# Substitutions in a nanobody against a HalOD1 domain

The target was the HalOD1 output domain-containing protein from Halegenticoccus soli.

Target sequence: MTTEETPRESDPSRYRLRPFELPSEGVYFAVAAAKNCSPLELQPLDVAIDPDALDALFRSDRGAEALRLTFRYCGREVVVSPDEIRVCDRRAAEPEPVDD

Starting nanobody, numbered sequentially along the chain: EVQLVESGGGLVQAGGSLGLSCSASGLIVSLSSMGWYRQAPGKQREFVARIYRIGIKEYADTVKGRFTISRDNAKNTVYLQMNSLKPEDTAVYYCSSSSRSRRKYWGQGTLVTVSS

In silico complex, binder last:
Amino acid sequence: MTTEETPRESDPSRYRLRPFELPSEGVYFAVAAAKNCSPLELQPLDVAIDPDALDALFRSDRGAEALRLTFRYCGREVVVSPDEIRVCDRRAAEPEPVDD
Amino acid sequence: EVQLVESGGGLVQAGGSLGLSCSASGLIVSLSSMGWYRQAPGKQREFVARIYRIGIKEYADTVKGRFTISRDNAKNTVYLQMNSLKPEDTAVYYCSSSSRSRRKYWGQGTLVTVSS
Repeated sequence: MTTEETPRESDPSRYRLRPFELPSEGVYFAVAAAKNCSPLELQPLDVAIDPDALDALFRSDRGAEALRLTFRYCGREVVVSPDEIRVCDRRAAEPEPVDD
Repeated sequence: EVQLVESGGGLVQAGGSLGLSCSASGLIVSLSSMGWYRQAPGKQREFVARIYRIGIKEYADTVKGRFTISRDNAKNTVYLQMNSLKPEDTAVYYCSSSSRSRRKYWGQGTLVTVSS
């Protein structure tokens, strides 16, 4: 018997960065979509991460194809990659893993 | 070639207002993330305000409610309206542009001096 009574978290919201979009812009859109709100309602990104540093790290002219950055913002775990942003729905009671 | 040229700096009394402009060439302001940064003597350059391509505006806490960033796409120009100026706002103000594929572009700066 393969019982799946406990609801499983759906796939995290995935936001594909357009070629012209800065990662910081993408984070605003991705998190707003996951929270079903306007990006204008979100607290400023810089409370969670320096937007200039985030954008510099993921510049497309650097050729870093395996780069991943994870941080918390607006109560969600956000994972930035070169062409995608994932927003994980935090349903666990203890959302603070030490080694991530 | 990208050029950002700031103007509008000068001497102003505390409590006063001043408007800065940044004229851009070699890029399209409406398709770029634009920002204002400032550097006081002996200090690191610090963020003041930015306007994302999509229209979201961000401000440093120290200027929130007093400064307004805006843009005029037809003139390819970004503005910083500074109200209720304080002596600690004294700095060289720089316009900048971010793109996904390149380092930030910077203007030459315009000096704002706020006297008490």

Every structure and binding outcome here is a prediction from a modelled interface, not a measurement.

## R50S

We begin in the binder's CDR2, where R50 rested against target P51 and formed a salt bridge with target D52. Taken on its own, R50S appeared to strongly disfavor predicted binding. The variant could not be placed reliably, probably because a short, neutral serine cannot replace that bridge. The starting design remained the baseline.

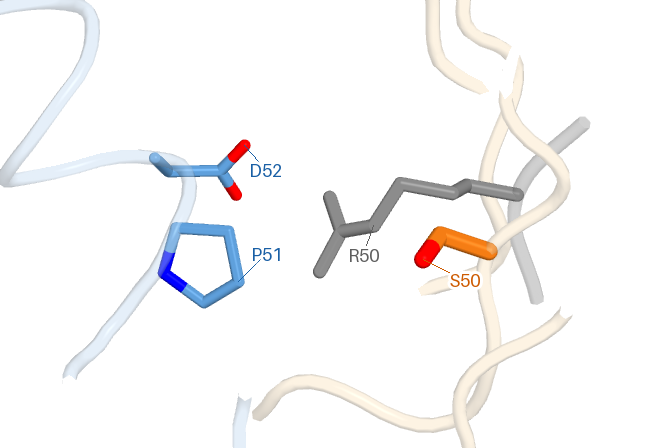
R50S near target P51 and D52, with the old side chain gray, the new one orange and target residues blue. Dashes in these pictures mark polar contacts in a single prediction; only those that persist from model to model count as bonds in the text.

## R102N

Consider R102N, at a CDR3 arginine that only grazed target R59 and D61. Relative to the baseline, predicted affinity was lowered. No dependable pose emerged, and such faint contacts do not explain the loss.

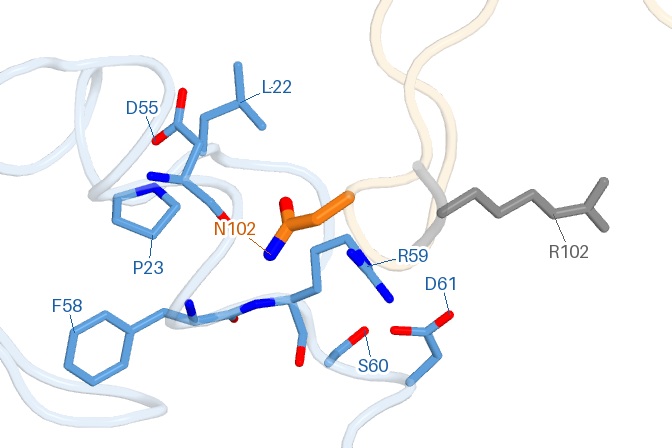
R102N laid onto the earlier design's pose, near target R59, S60 and D61.

## S33K/S101D

Next came two serines: S33 in CDR1 brushed target L22, and S101 in CDR3 brushed target S60 and D61. As a result of S33K/S101D, predicted affinity increased, and this became the baseline.

K33 lay against L22 and formed salt bridges with target D52 and D55, while D101 stayed peripheral. A lysine plausibly suits that acidic patch, but neither substitution was tested alone.

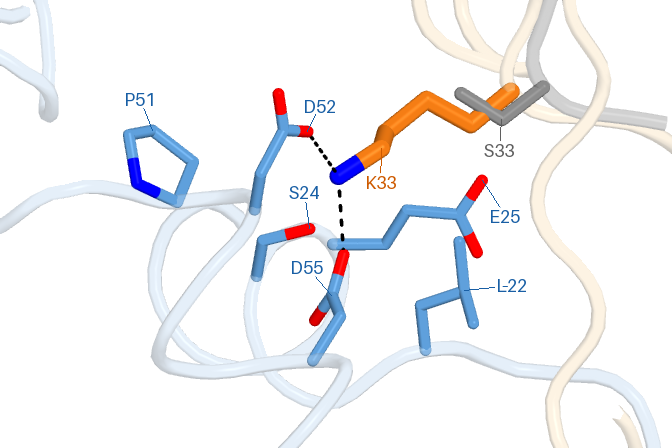
S33K among target L22, S24, D52 and D55.

## S98E

S98, in CDR3, made only glancing contact with target L22. The outcome of S98E was a large predicted loss of binding. The glutamate leaned on L22 and paired with target R59, but it also sat near target D52 and D55. Repulsion likely outweighed the new salt bridge.

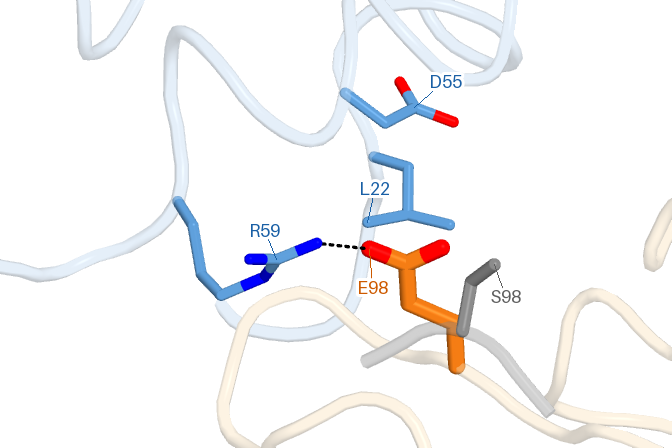
S98E beside target L22, D55 and R59.

## D101E

Back at the edge of the interface, binder D101 skimmed target S60 and D61. Taken on its own, D101E appeared binding-neutral in the model. The longer acid skimmed the same residues, suggesting that extra reach bought little. The baseline kept D101.

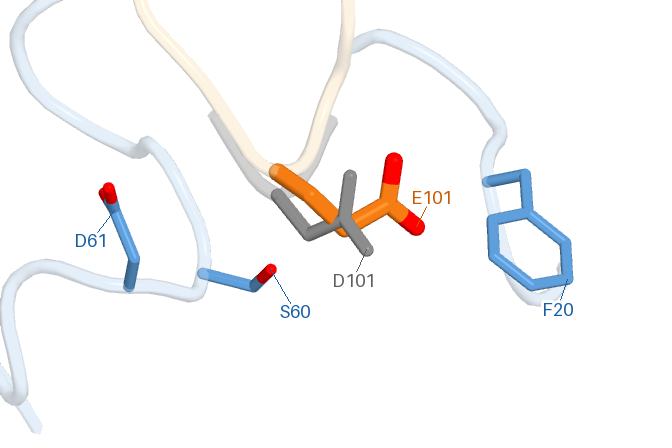
D101E near target F20, S60 and D61.

## E58L

Consider E58L in CDR2. The glutamate touched target Y28 and P44 and hydrogen-bonded to Y28 and the L45 backbone, despite the like charge of nearby target D46. Predicted affinity was sharply lowered.

The model found no trustworthy pose. Leucine presumably gave up the hydrogen bonds without offering enough surface to compensate.

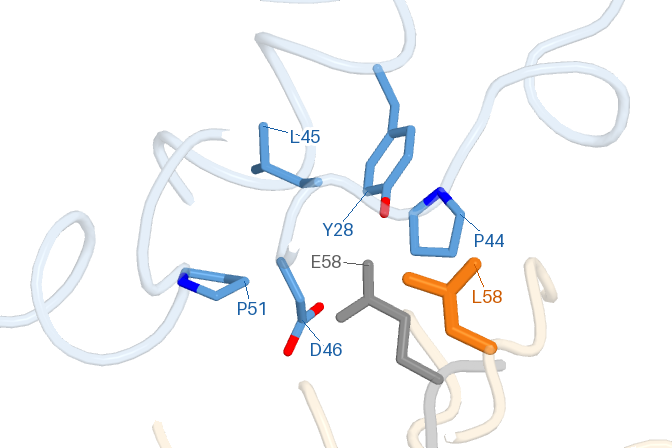
E58L near target Y28, P44, L45 and D46.

## R50N

We return to binder R50, still against target P51 and paired with D52. As a result of R50N, predicted affinity decreased steeply, and the pose became uncertain. Asparagine is polar, but like serine it lacks the length and charge this site seemed to need.

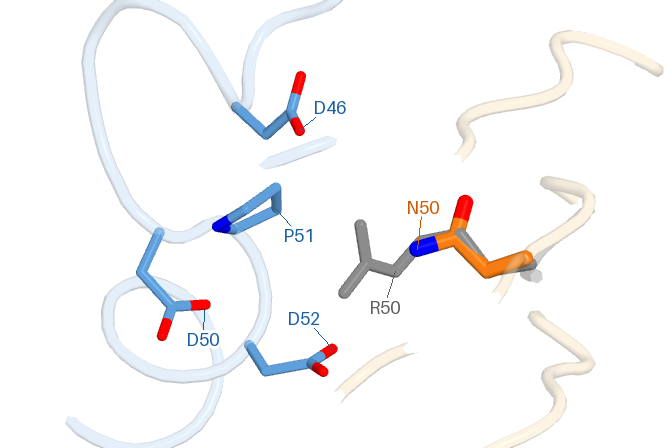
R50N near target D50, P51 and D52.

## R50W/R102E

This variant replaced both R50, the partner of target P51 and D52, and R102, which grazed target R59 and D61. The outcome was a large predicted loss of binding, with no reliable pose. Losing the D52 bridge would fit the earlier results, but both positions had already proved sensitive, so we cannot divide the blame.

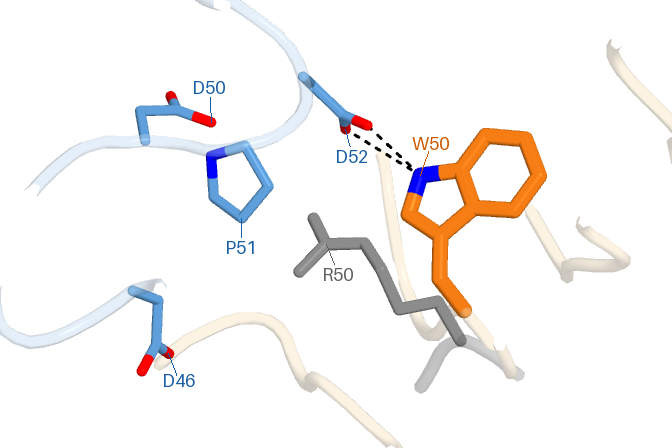
R50W near target D46, P51 and D52.

## R100S/D101M

In CDR3, R100 lay against target F20 and hydrogen-bonded to the target backbone at E21, S60 and P82. Its neighbor D101 skimmed S60 and D61. Taken together, R100S/D101M appeared to strongly disfavor predicted binding.

S100 touched F20 and bonded to its backbone, while M101 just reached target P19. The loss of arginine's wider network was a likely cause, though this pair could not isolate it.

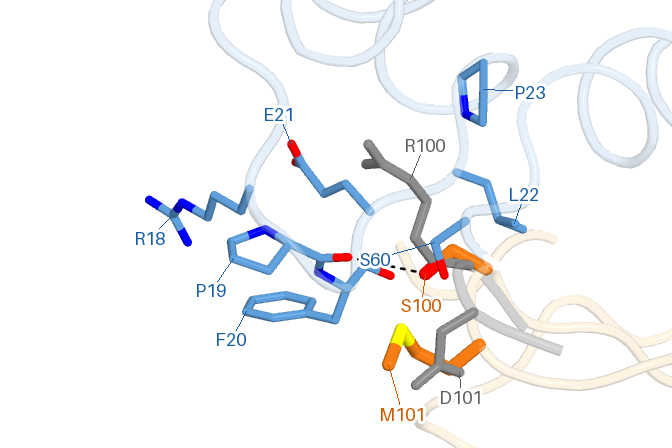
R100S/D101M near target P19, F20, E21 and S60.

## Y52W/I56V

Consider Y52W/I56V in CDR2, where Y52 rested on target S24 and Y28, and I56 on target Y28, P39 and L40. Predicted affinity was greatly lowered, and the binder could not be placed with confidence. A larger ring may have crowded the site, or valine may have left a gap, or both.

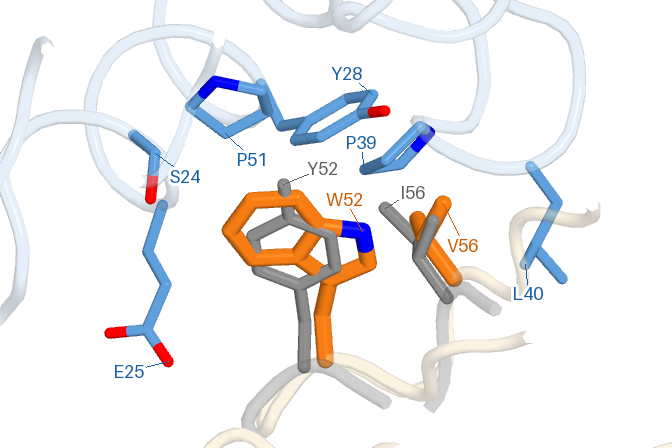
Y52W/I56V near target S24, Y28, P39 and L40.

## R53T

Also in CDR2, R53 formed salt bridges with target E21 and E25. As a result of R53T, predicted affinity increased, giving us a new baseline.

Threonine sat against E25 and hydrogen-bonded to it through both side chain and backbone. Binder R100 also gained a bond to the target's F58 backbone. Exposed salt bridges can be worth little, and a compact hydrogen-bonding residue may simply have fitted better.

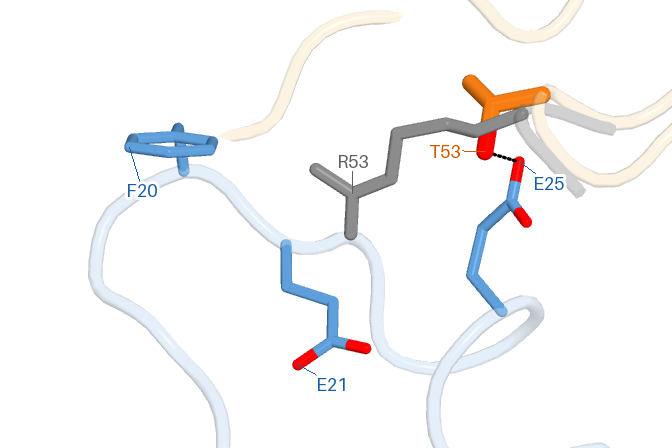
R53T beside target F20, E21 and E25.

## D101N/R102L

Binder D101 and R102 made only light contact around target R59, S60 and D61. The outcome of D101N/R102L was a predicted loss of binding. N101 had no persistent contact, L102 brushed R59, and binder R100 lost its bond to the F58 backbone. The pair may have shifted CDR3, although neither substitution could be singled out.

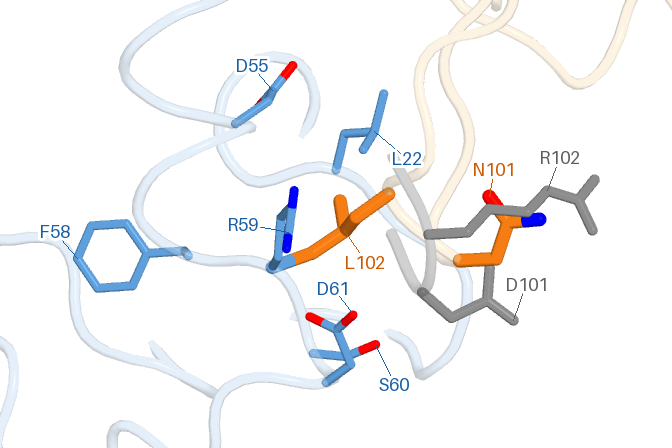
D101N/R102L near target F58, R59, S60 and D61.

## S99H

S99, in CDR3, hardly reached target L22 and R59. Taken on its own, S99H appeared to favor predicted binding, and it was carried into the baseline.

Histidine's own contacts were just as faint. However, binder R100 now leaned on target E21 and binder D101 on target F20, while binder R50 lost a bridge to target D46. The benefit may have come indirectly, through the seating of the loop.

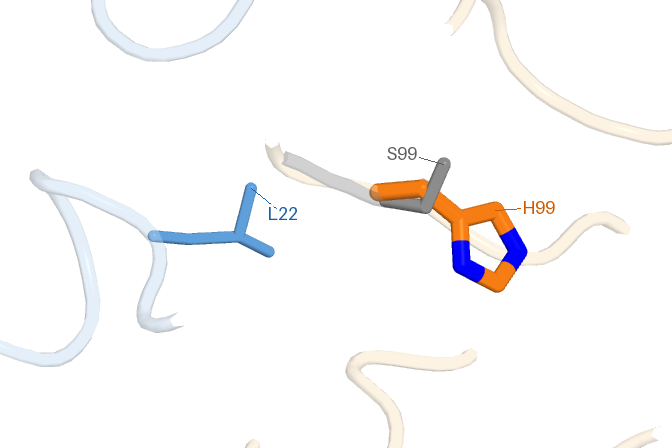
S99H beside target L22.

## R103K

Consider R103K in CDR3, where the arginine lay against target R59. Predicted affinity was neither raised nor lowered. Lysine kept that contact, suggesting that either long basic side chain would serve. R103 stayed in the baseline.

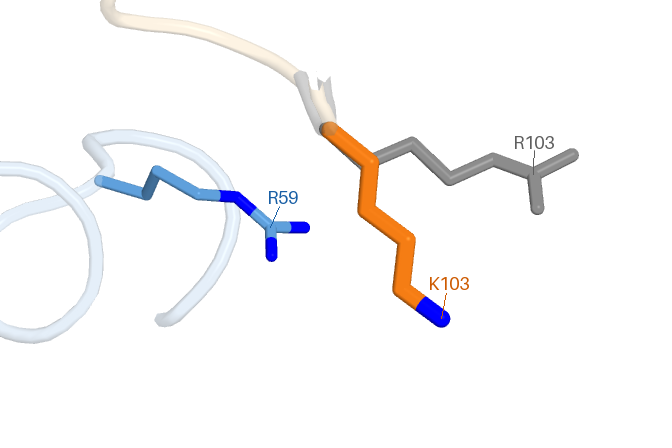
R103K beside target R59.

## Y52R

Binder Y52 covered target S24, E25 and Y28 on a helix. As a result of Y52R, predicted affinity decreased sharply, and no convincing pose was found. Even with acidic E25 nearby, a flexible, charged side chain apparently could not replace a flat ring.

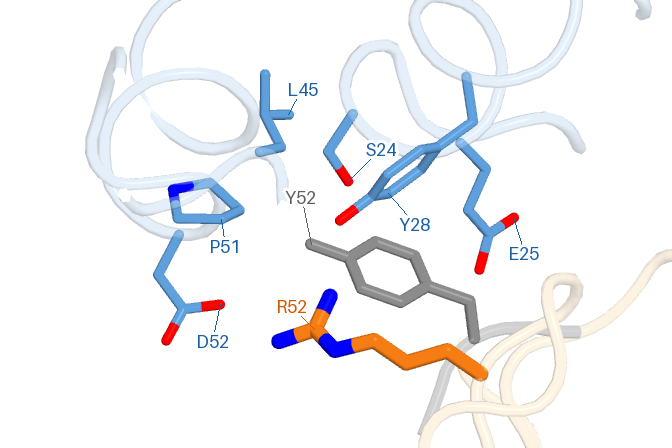
Y52R near target S24, E25 and Y28.

## R100L

By now, binder R100 rested on target F20 and E21 and hydrogen-bonded to the target backbone at E21, F58 and P82, as well as to S60. The outcome of R100L was a large predicted loss of binding.

Leucine kept only the F20 contact. As with serine here, the likely problem was losing arginine's reach and its ability to donate hydrogen bonds to backbone carbonyls.

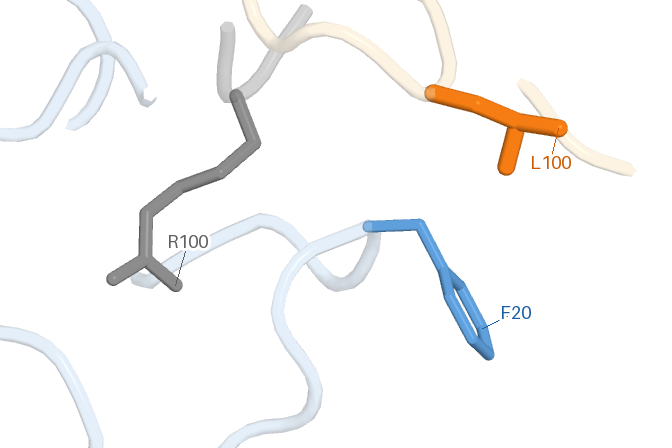
R100L beside target F20, with the old binder laid onto the new pose.

## E58W

Binder E58 touched target P44 and D46 and hydrogen-bonded to target Y28 and the backbone of L45 and D46. Taken on its own, E58W appeared binding-neutral in the model.

Tryptophan lost those bonds but spread across target P44, D46 and V47, and binder R50 and Y52 gained polar contacts with D46. Its broad ring and the relief of charge repulsion may have compensated where the smaller leucine could not. The baseline kept E58.

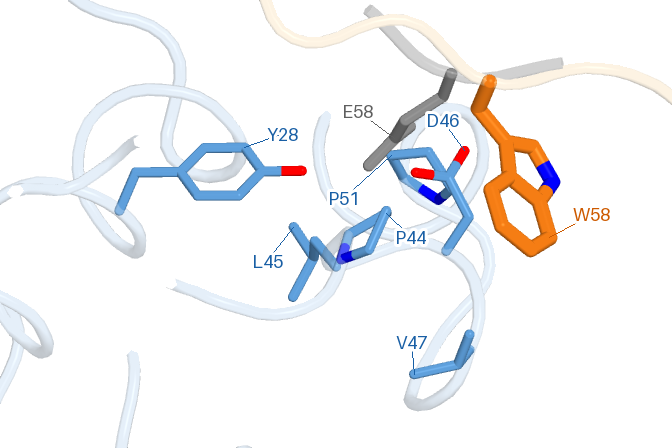
E58W near target Y28, P44, D46 and V47.

## Y52F

Consider Y52F, which removed the hydroxyl from the binder ring covering target S24, E25 and Y28. Predicted affinity was essentially unchanged. Phenylalanine kept those contacts and added target P51, suggesting that the ring mattered more than the hydroxyl. The baseline retained Y52.

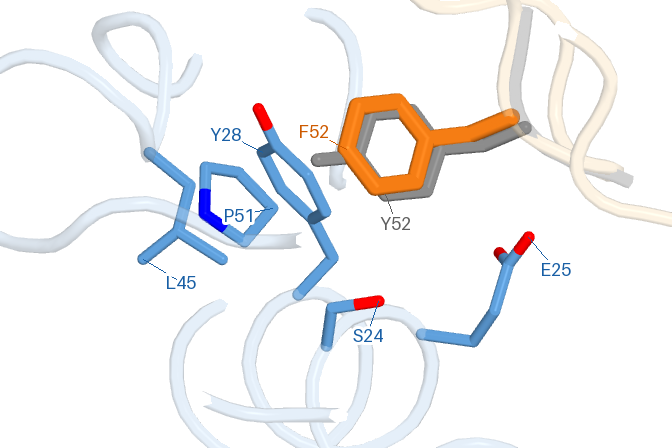
Y52F near target S24, E25, Y28 and P51.

## The design with S33K/R53T/S99H/S101D

The best design carried S33K/R53T/S99H/S101D. It had a confidently modelled interface and was predicted to bind far better than the starting nanobody.

Final sequence: EVQLVESGGGLVQAGGSLGLSCSASGLIVSLSKMGWYRQAPGKQREFVARIYTIGIKEYADTVKGRFTISRDNAKNTVYLQMNSLKPEDTAVYYCSSSHRDRRKYWGQGTLVTVSS

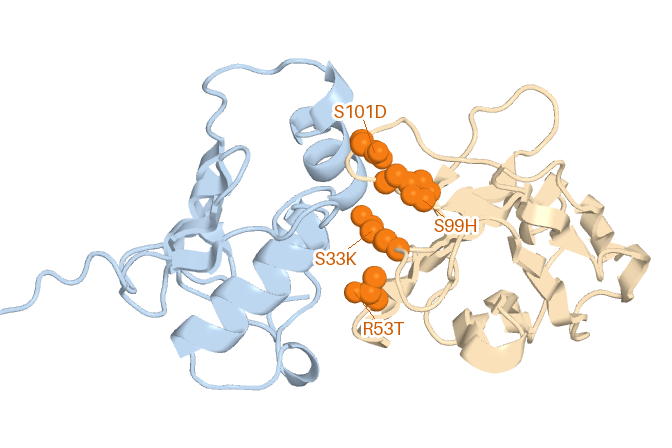
The final complex, with the target pale blue, the binder pale orange and side chains that differ from the start as orange spheres.

So what did this target want? The predictions favored two arginine anchors on the binder: R50 at target P51 and D52, and R100 against target F20 and the surrounding backbone. Binder K33 and K104 also met the acidic D52/D55 patch, and framework Y37 hydrogen-bonded to D52.

Along the target helix bearing E25 and Y28, the predictions favored tyrosine or phenylalanine at binder position 52 and a compact, polar threonine at 53. Binder I54 and I56 supplied hydrophobic contact, though neither was tested alone. Position 58 accepted a hydrogen-bonding glutamate or a broad tryptophan. In CDR3, histidine was preferred to serine at 99, either acid served at 101, and either arginine or lysine at 103.

The predictions argued against replacing either anchor, or placing an acid at 98, leucine at 58 or arginine at 52. They also favored keeping R102, even though it hardly touched the target.